Nanobody edits against a plasmid stabilization protein

The target, a plasmid stabilization protein from unclassified Elusimicrobiota, or possibly one domain of it: MRIRYLTSFTRTFEYLSQQEQTKTADTISELVNFLDKKTHPSKGLGVKKLRKNLYEVRVNIKTRILFKILPDLIAFVIIGSHDEIKRYLNNL

The starting binder, a 125-residue nanobody: QVQLVESGGGSVQAGGSLRLSCAASGYTYFLIAMGWFRQAPGKEREGVAALNLILGTTYYADSVKGRFTVSLDNAKNTVYLQMNSLKPEDTALYYCAATRLGVRNVLNPSNYQYWGQGTQVTVSA

Predicted starting complex, target first:
């Protein structure tokens, strides 16, 4: 399974505190481990499908990661609150 | 558990080149940064060159800018340090390091959790 971080993701990641960066990396780690088995994560990971190939995963109560699942690729799109992700999706 | 194995150290004459390799194994998807550090006898460990694996950015100590290049081969989970125009003051034990922790200064060794055993680089005048 290959991983790609889009510019929108790296931009939002860069502005996170060191603690939030750590939590984000831990969440990515857990997510990738589940997806490498070619199964979607259980509800314990907090994954929600938004559209075809488009998902979010919860980092904590405030912060989520928007990502795409493509053939042999996970693309990380943006980090933000529920409202920030909603705003991102509405401005596409 | 992340494991780091360095190779490529040795002895060269001043002006020569060496390429260090650091093979990472375990769950490397979890790493925020990897880098190269060095320690000369009687001195503190210092950052040489590092890569933020999420941002895709590279960082260099002023003393090595223009001479050293850090790079990553994702397919092999291997970080390289190309060292050109070597000087006697580059003589040190070189360590590969990695971290899962958020980091602002990727050249600060206190931010790193995982360390290799080190590989000796000796540069003769």
């Amino acid at each position: 399974m290959r991983i790609r971080y889009l510019t929108s993701f790296t931009r939002t990641f860069e502005y996170l505190s060191q603690q939030e960066q750590t939590k984000t990396a831990d969440t990515i780690s857990e997510l990738v481990n589940f997806l490498d088995k070619k199964t979607h994560p259980s509800k314990g990971l907090g994954v929600k499908k938004l559209r075809k190939n488009l998902y979010e995963v919860r980092v904590n109560i405030k912060t989520r990661i928007l990502f795409k699942i493509l053939p042999d690729l996970i693309a990380f799109v943006i980090i933000g609150s529920h409202d920030e992700i909603k705003r991102y999706l509405n401005n596409l | 558990q992340v494991q780091l194995v360095e190779s490529g150290g040795g002895s060269v004459q001043a002006g020569g080149s060496l390429r260090l390799s650091c093979a990472a194994s375990g769950y490397t998807y979890f790493l925020i940064a990897m880098g190269w550090f060095r320690q000369a006898p009687g001195k503190e460990r210092e950052g040489v060159a590092a890569l933020n694996l999420i941002l895709g950015t590279t960082y260099y100590a002023d003393s090595v800018k223009g001479r050293f290049t850090v790079s990553l081969d994702n397919a092999k989970n291997t970080v390289y340090l190309q060292m050109n125009s070597l000087k006697p003051e580059d003589t040190a034990l070189y360590y590969c390091a990695a971290t899962r922790l958020g980091v602002r200064n990727v050249l600060n060794p206190s931010n790193y959790q995982y360390w290799g055993q080190g590989t000796q680089v000796t540069v003769s005048a």

The site is mostly helical, running from target F9 to N33, with strand residues I3 and Y5 alongside. At the start, binder CDR1 lies over target A25, S29 and N33, CDR2 meets the aromatic patch of Y5, F9 and F13, and CDR3 hydrogen-bonds to L16, Q21 and T22. Numbering is sequential along each chain and follows no antibody scheme.

All structures and binding effects here are computed, not measured. Each candidate is made from and compared with the incumbent, the best design so far.

The I32L candidate is predicted to associate far less readily than the starting design. Binder I32 in CDR1 rests against target F13, Q21 and A25, and with leucine no reliable pose emerges. The two side chains are equal in size, so the fit probably depends on where they branch.

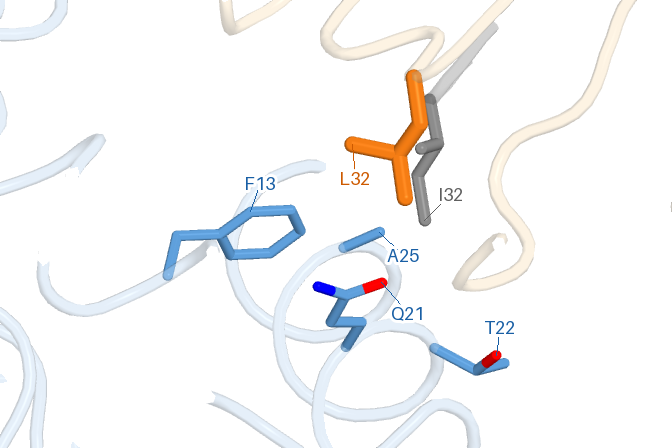
Binder edit I32L, with the old side chain gray, the new one orange, and target F13, Q21, T22 and A25 blue. The close-ups each come from a single predicted structure, whose polar contacts are dashed; the discussion ignores those that don't recur across predictions.

If the binder takes on V103I, its engagement is expected to be impaired. V103 in CDR3 hydrogen-bonds through its backbone to target Q21. Isoleucine could make the same bond, yet the candidate cannot be placed with confidence, and the cause is unclear.

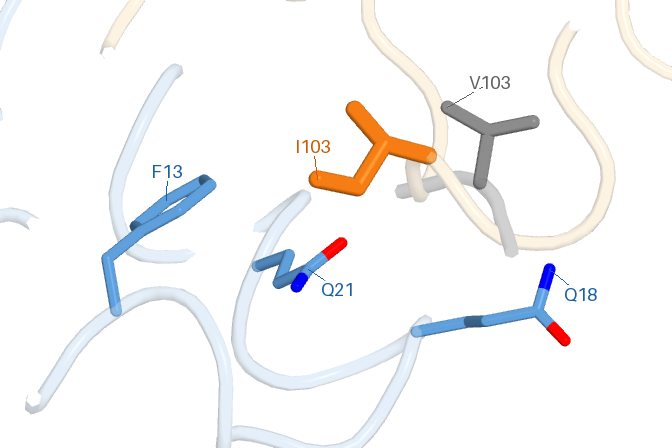
V103I laid onto the earlier pose, with target F13, Q18 and Q21.

According to the prediction, L101N/V103I binds worse than the incumbent. Binder I103 keeps the bond to target Q21, and N101 grazes T22 as leucine did. Elsewhere, binder F30 shifts from target S29 to the aromatic patch, and L55 loses target T10. Neither shift can be assigned to one edit.

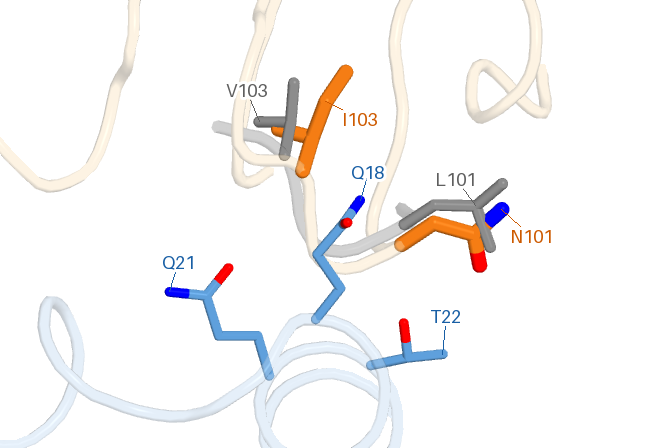
L101N/V103I beside target Q18, Q21 and T22.

The L53P candidate is modelled as associating far less readily. Binder L53 only brushes target Y5, but with proline the complex has no dependable pose. Proline restricts the backbone and may distort CDR2, where neighbouring I54 covers the target's aromatic patch.

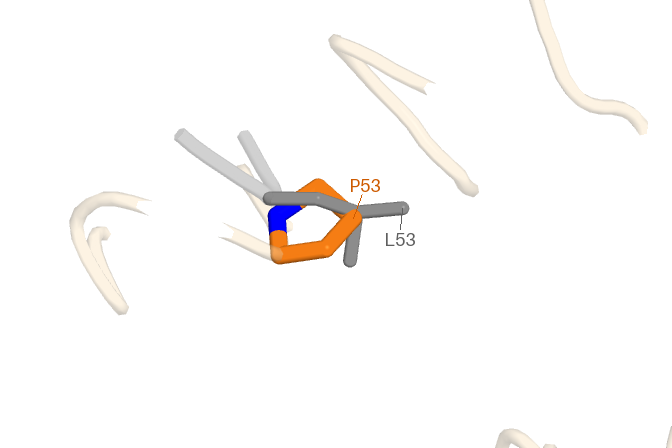
L53P laid onto the earlier pose, with no target residue close enough to draw.

With L55Q, predicted engagement is severely impaired. Binder L55 in CDR2 lies against target T10 and E14, and the glutamine version finds no convincing placement. Both target residues are polar, but their side-chain carbons plausibly offer a surface that suits leucine.

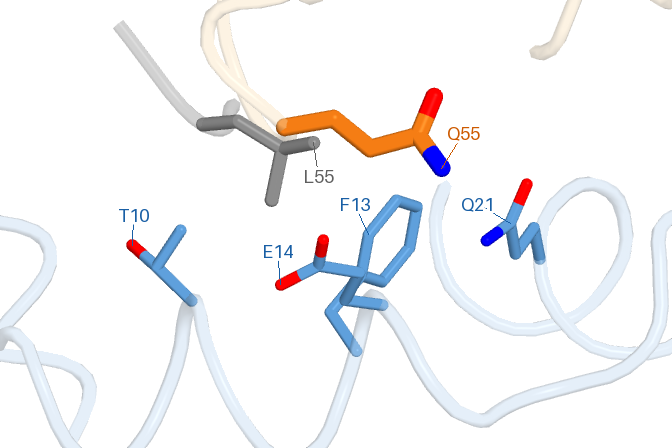
L55Q beside target T10, F13, E14 and Q21.

F30G/L101N is predicted to bind far better than the incumbent, and both edits are carried forward. The ring of binder F30 leaned on target S29, whereas glycine only skims Y5, A25, I28 and S29. Binder Y29 gains a backbone hydrogen bond to target S29, and binder R100 settles against A25 and S29. Removing the ring may let the loops seat more closely, but a contribution from N101, still grazing target T22, cannot be excluded.

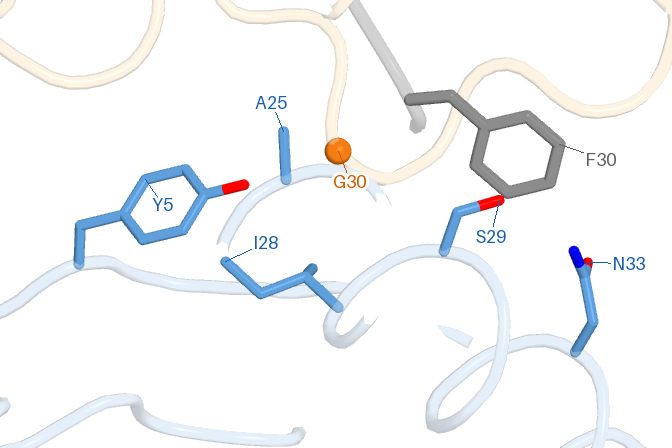
F30G beside target Y5, A25, I28, S29 and N33.

The R100K candidate is expected to associate less readily than the new incumbent. Lysine keeps the charge in CDR3 but makes only glancing contact with target T22, A25 and S29, suggesting that arginine's broad tip or longer reach matters. A new hydrogen bond from binder Y27 to the target S29 backbone does not compensate.

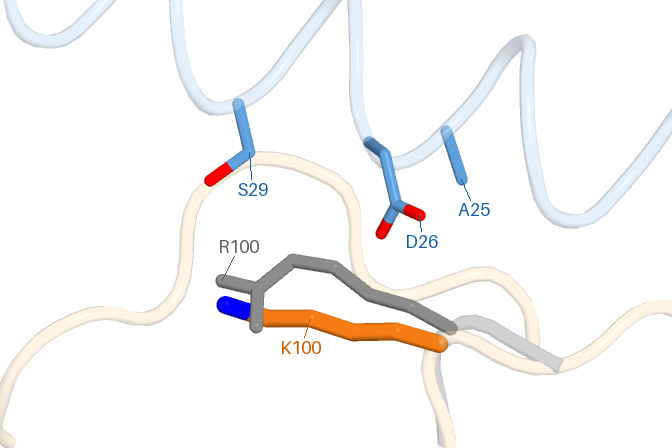
R100K beside target A25, D26 and S29.

If the binder takes on G30I, its predicted engagement is enhanced, and this candidate becomes the incumbent. Isoleucine nestles against target I28 and S29 and bonds to S29 through its backbone. Binder T28 gains a backbone hydrogen bond to target N33, and R100 forms a salt bridge with target D26, while binder Y27 gives up target N33 and Y29 gives up M1 and I3. A compact, branched side chain seems to fill the space that glycine leaves open.

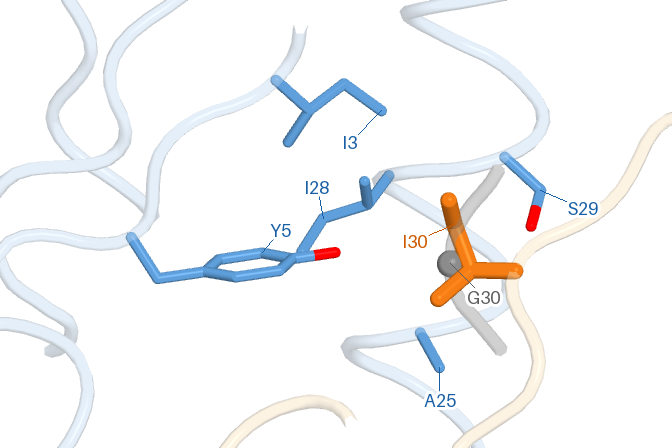
G30I beside target I3, Y5, A25, I28 and S29.

By the prediction, R104N binds about as well as the incumbent, and the edit is not kept. Binder R104 in CDR3 hydrogen-bonds to the backbone of target L16 and lies along Q18. Asparagine stays against Q18 and bonds to it instead, so one polar contact apparently replaces another.

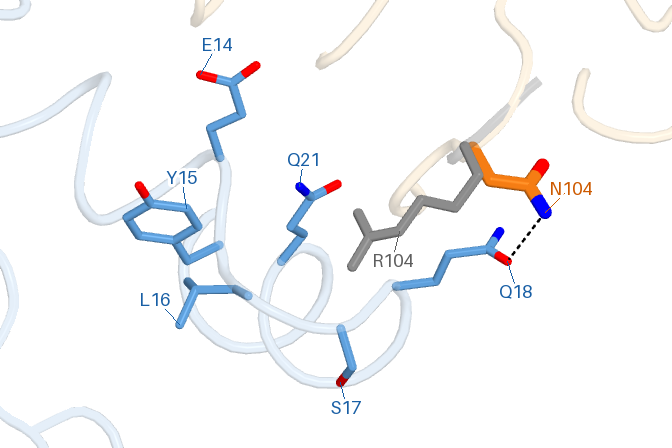
R104N beside target E14, Y15, L16, S17, Q18 and Q21.

The I30M/L55H candidate is computed to associate far less readily. Methionine reaches into the target's aromatic patch but loses the bond to S29, while histidine retains target E14 and lets go of T10. The links to target N33 and D26 also vanish. Either edit could be responsible, and the wider hydrophobic contact does not rescue the pair.

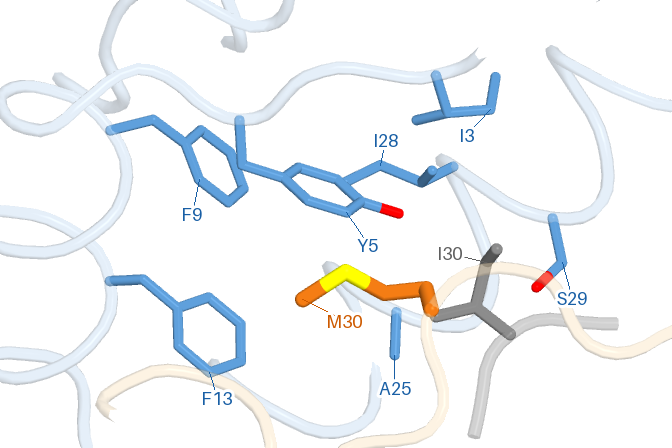
I30M beside target Y5, F9, F13, A25, I28 and S29.

With T28S, engagement is expected to be roughly preserved, and the incumbent stays. This CDR1 position bonds to target N33 through its backbone, as serine also does, so threonine's methyl group appears dispensable.

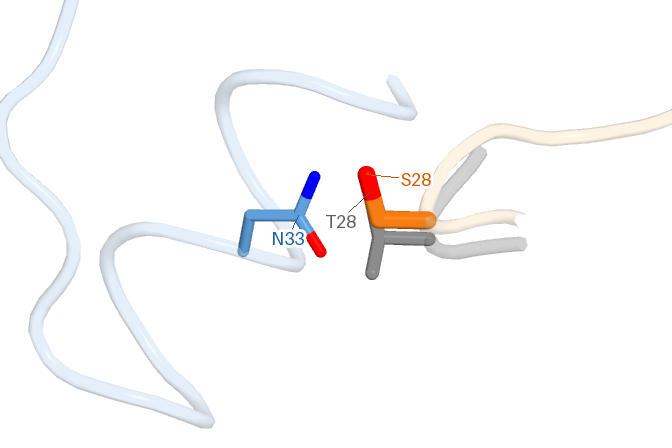
T28S beside target N33.

According to the prediction, I30S/N101L binds far worse. Serine touches target A25 and S29 but loses I28, while the restored L101 still just grazes T22. Binder Y27 moves onto target S29 and N33, and binder T28 and R100 lose their bonds to N33 and D26. The small polar serine may support CDR1 poorly, though the edits are not separated.

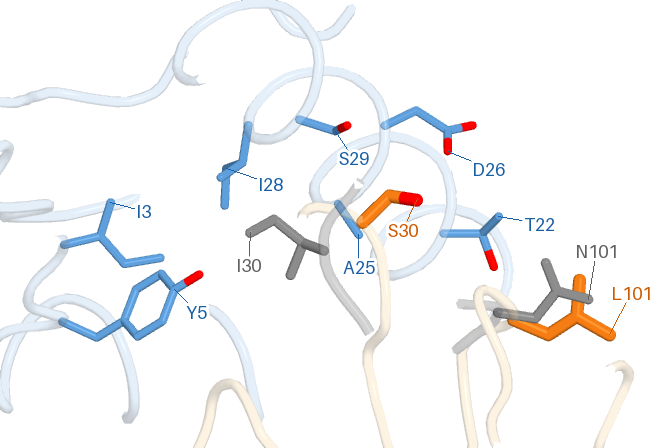
I30S/N101L beside target T22, A25, D26, I28 and S29.

The T28S/G102E candidate is predicted to associate far less readily, and its pose is uncertain. Since T28S alone changes little, G102E is the likely cause. Binder G102 hydrogen-bonds through its backbone to target T22, a close approach that may leave no room for a charged side chain.

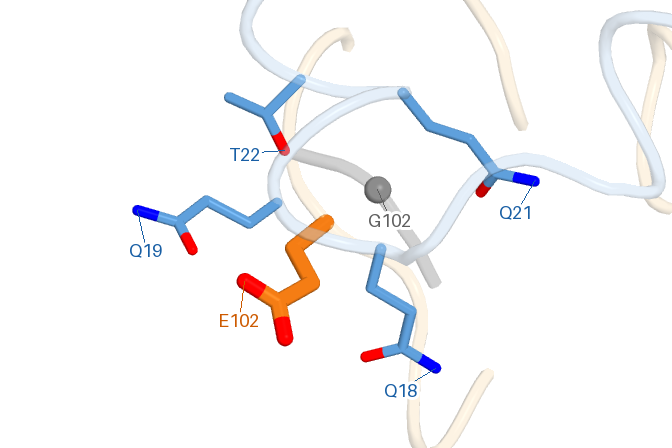
G102E beside target Q18, Q19, Q21 and T22.

If the binder takes on I30S/L53I, modelled engagement is greatly impaired. Serine hydrogen-bonds to the backbone of target A25 and touches I28 and S29, while binder position 53 loses its faint contact with Y5. Binder T28 and R100 again lose their bonds. That repeated loss points toward I30S, although it is never tried alone.

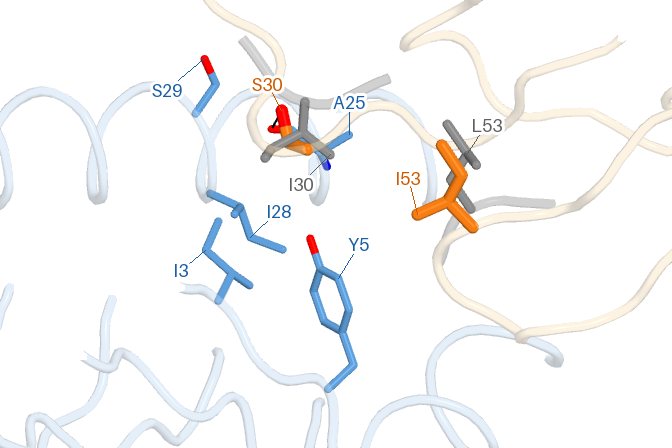
I30S/L53I beside target I3, Y5, A25, I28 and S29.

L53W is predicted to bind worse than the incumbent. Tryptophan, like leucine, scarcely reaches target Y5, so the contacts do not explain the result. Leucine may serve mainly to shape CDR2.

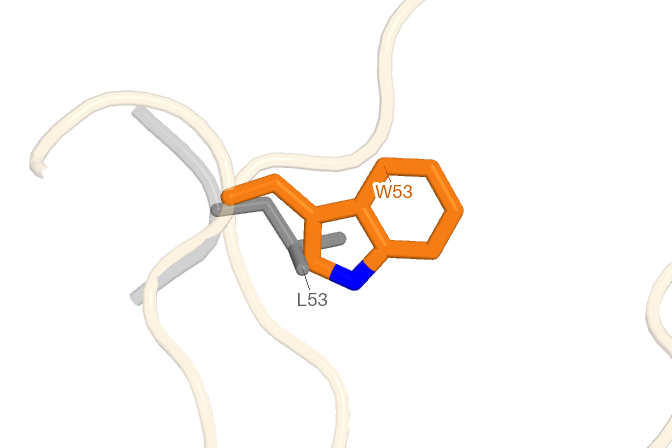
L53W, with no target residue close enough to draw.

The R100D candidate is expected to associate less readily. The salt bridge to target D26 disappears, and aspartate only brushes T22. Binder T28 also loses its bond to target N33, and I32 slips off Q21. An acid is plausibly a poor neighbour for acidic D26, and a new bond from binder R104 to the target E14 backbone does not offset the losses.

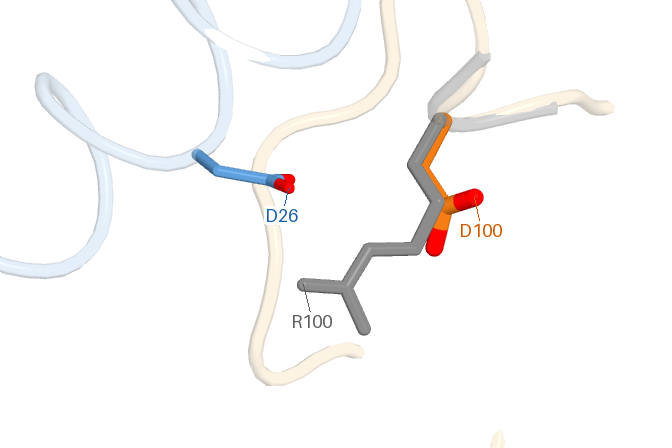
R100D beside target D26.

With L55Q/N101S, predicted engagement is impaired. Glutamine keeps only a light touch on target T10 and E14, while binder position 101 remains at the fringe of T22. This agrees with the earlier L55Q candidate, although the penalty is smaller here and the serine's share is unknown.

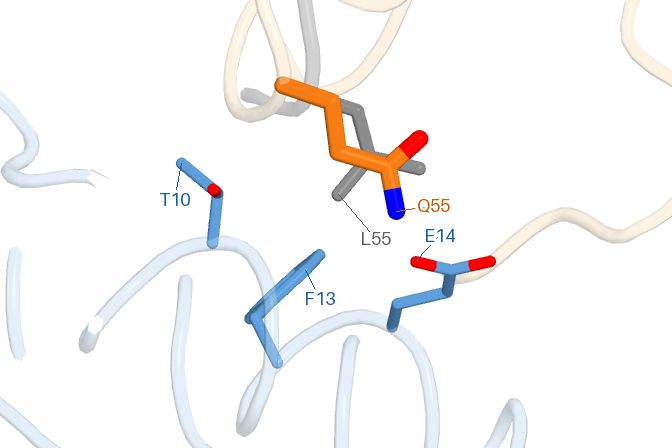
L55Q beside target T10, F13 and E14.

By the prediction, V103I/N108P binds much like the incumbent, and neither edit is kept. The backbone bond to target Q21 survives, and binder position 108 in CDR3 makes no lasting target contact before or after. V103I was unfavorable earlier, so either the proline or the changed background may accommodate it.

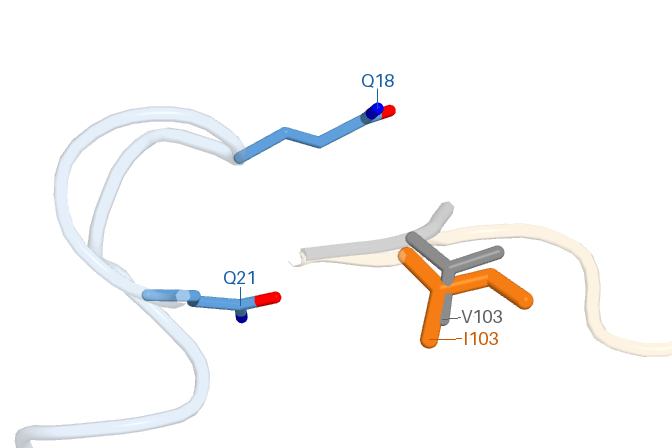
V103I beside target Q18 and Q21.

The I30L/R100Y candidate is computed to associate far less readily. Leucine keeps target I28 and the backbone bond to S29 but no longer presses against S29. Tyrosine cannot form the salt bridge with target D26 and merely grazes T22, and binder T28 loses its bond to N33. Both edits may contribute.

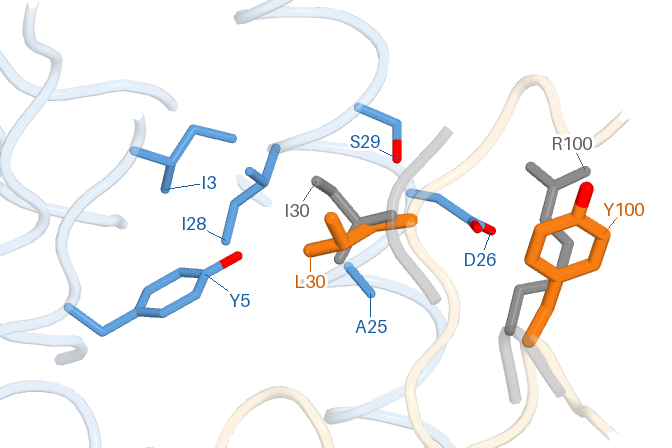
I30L/R100Y beside target I3, Y5, A25, D26, I28 and S29.

The best design overall is the G30I candidate, which differs from the start by F30I/L101N. It is predicted to bind far better than the starting nanobody, with a confidently modelled interface.

Its sequence: QVQLVESGGGSVQAGGSLRLSCAASGYTYILIAMGWFRQAPGKEREGVAALNLILGTTYYADSVKGRFTVSLDNAKNTVYLQMNSLKPEDTALYYCAATRNGVRNVLNPSNYQYWGQGTQVTVSA

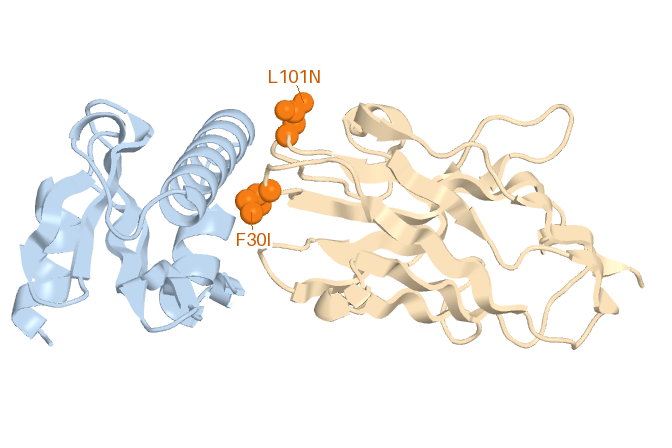
The final complex, with the target pale blue, the binder pale orange and the side chains changed by F30I/L101N as orange spheres.

Against this target, the predictions favor closely fitted aliphatic side chains in CDR1 and CDR2. Binder I30 sits on target I28 and S29, I32 on Q21 and A25, I54 on the aromatic patch, and L55 on T10 and E14, though I54 is never varied. They also favor arginine at binder position 100, paired with target D26, and backbone hydrogen bonds from binder T28, I30, G102 and V103 to target N33, S29, T22 and Q21, respectively. Glycine at 102 and leucine at 53 are best retained. Serine at 28 and asparagine at 104 are tolerated, while the separate value of N101 is unresolved.

The predictions disfavor leucine at binder position 32, proline or tryptophan at 53, glutamine at 55, lysine or aspartate at 100, and probably glutamate at 102. At position 30, glycine falls short of isoleucine, and serine, methionine and leucine all fare poorly in paired edits. Even a conservative swap deserves caution, especially if it disturbs the links to target D26 and N33.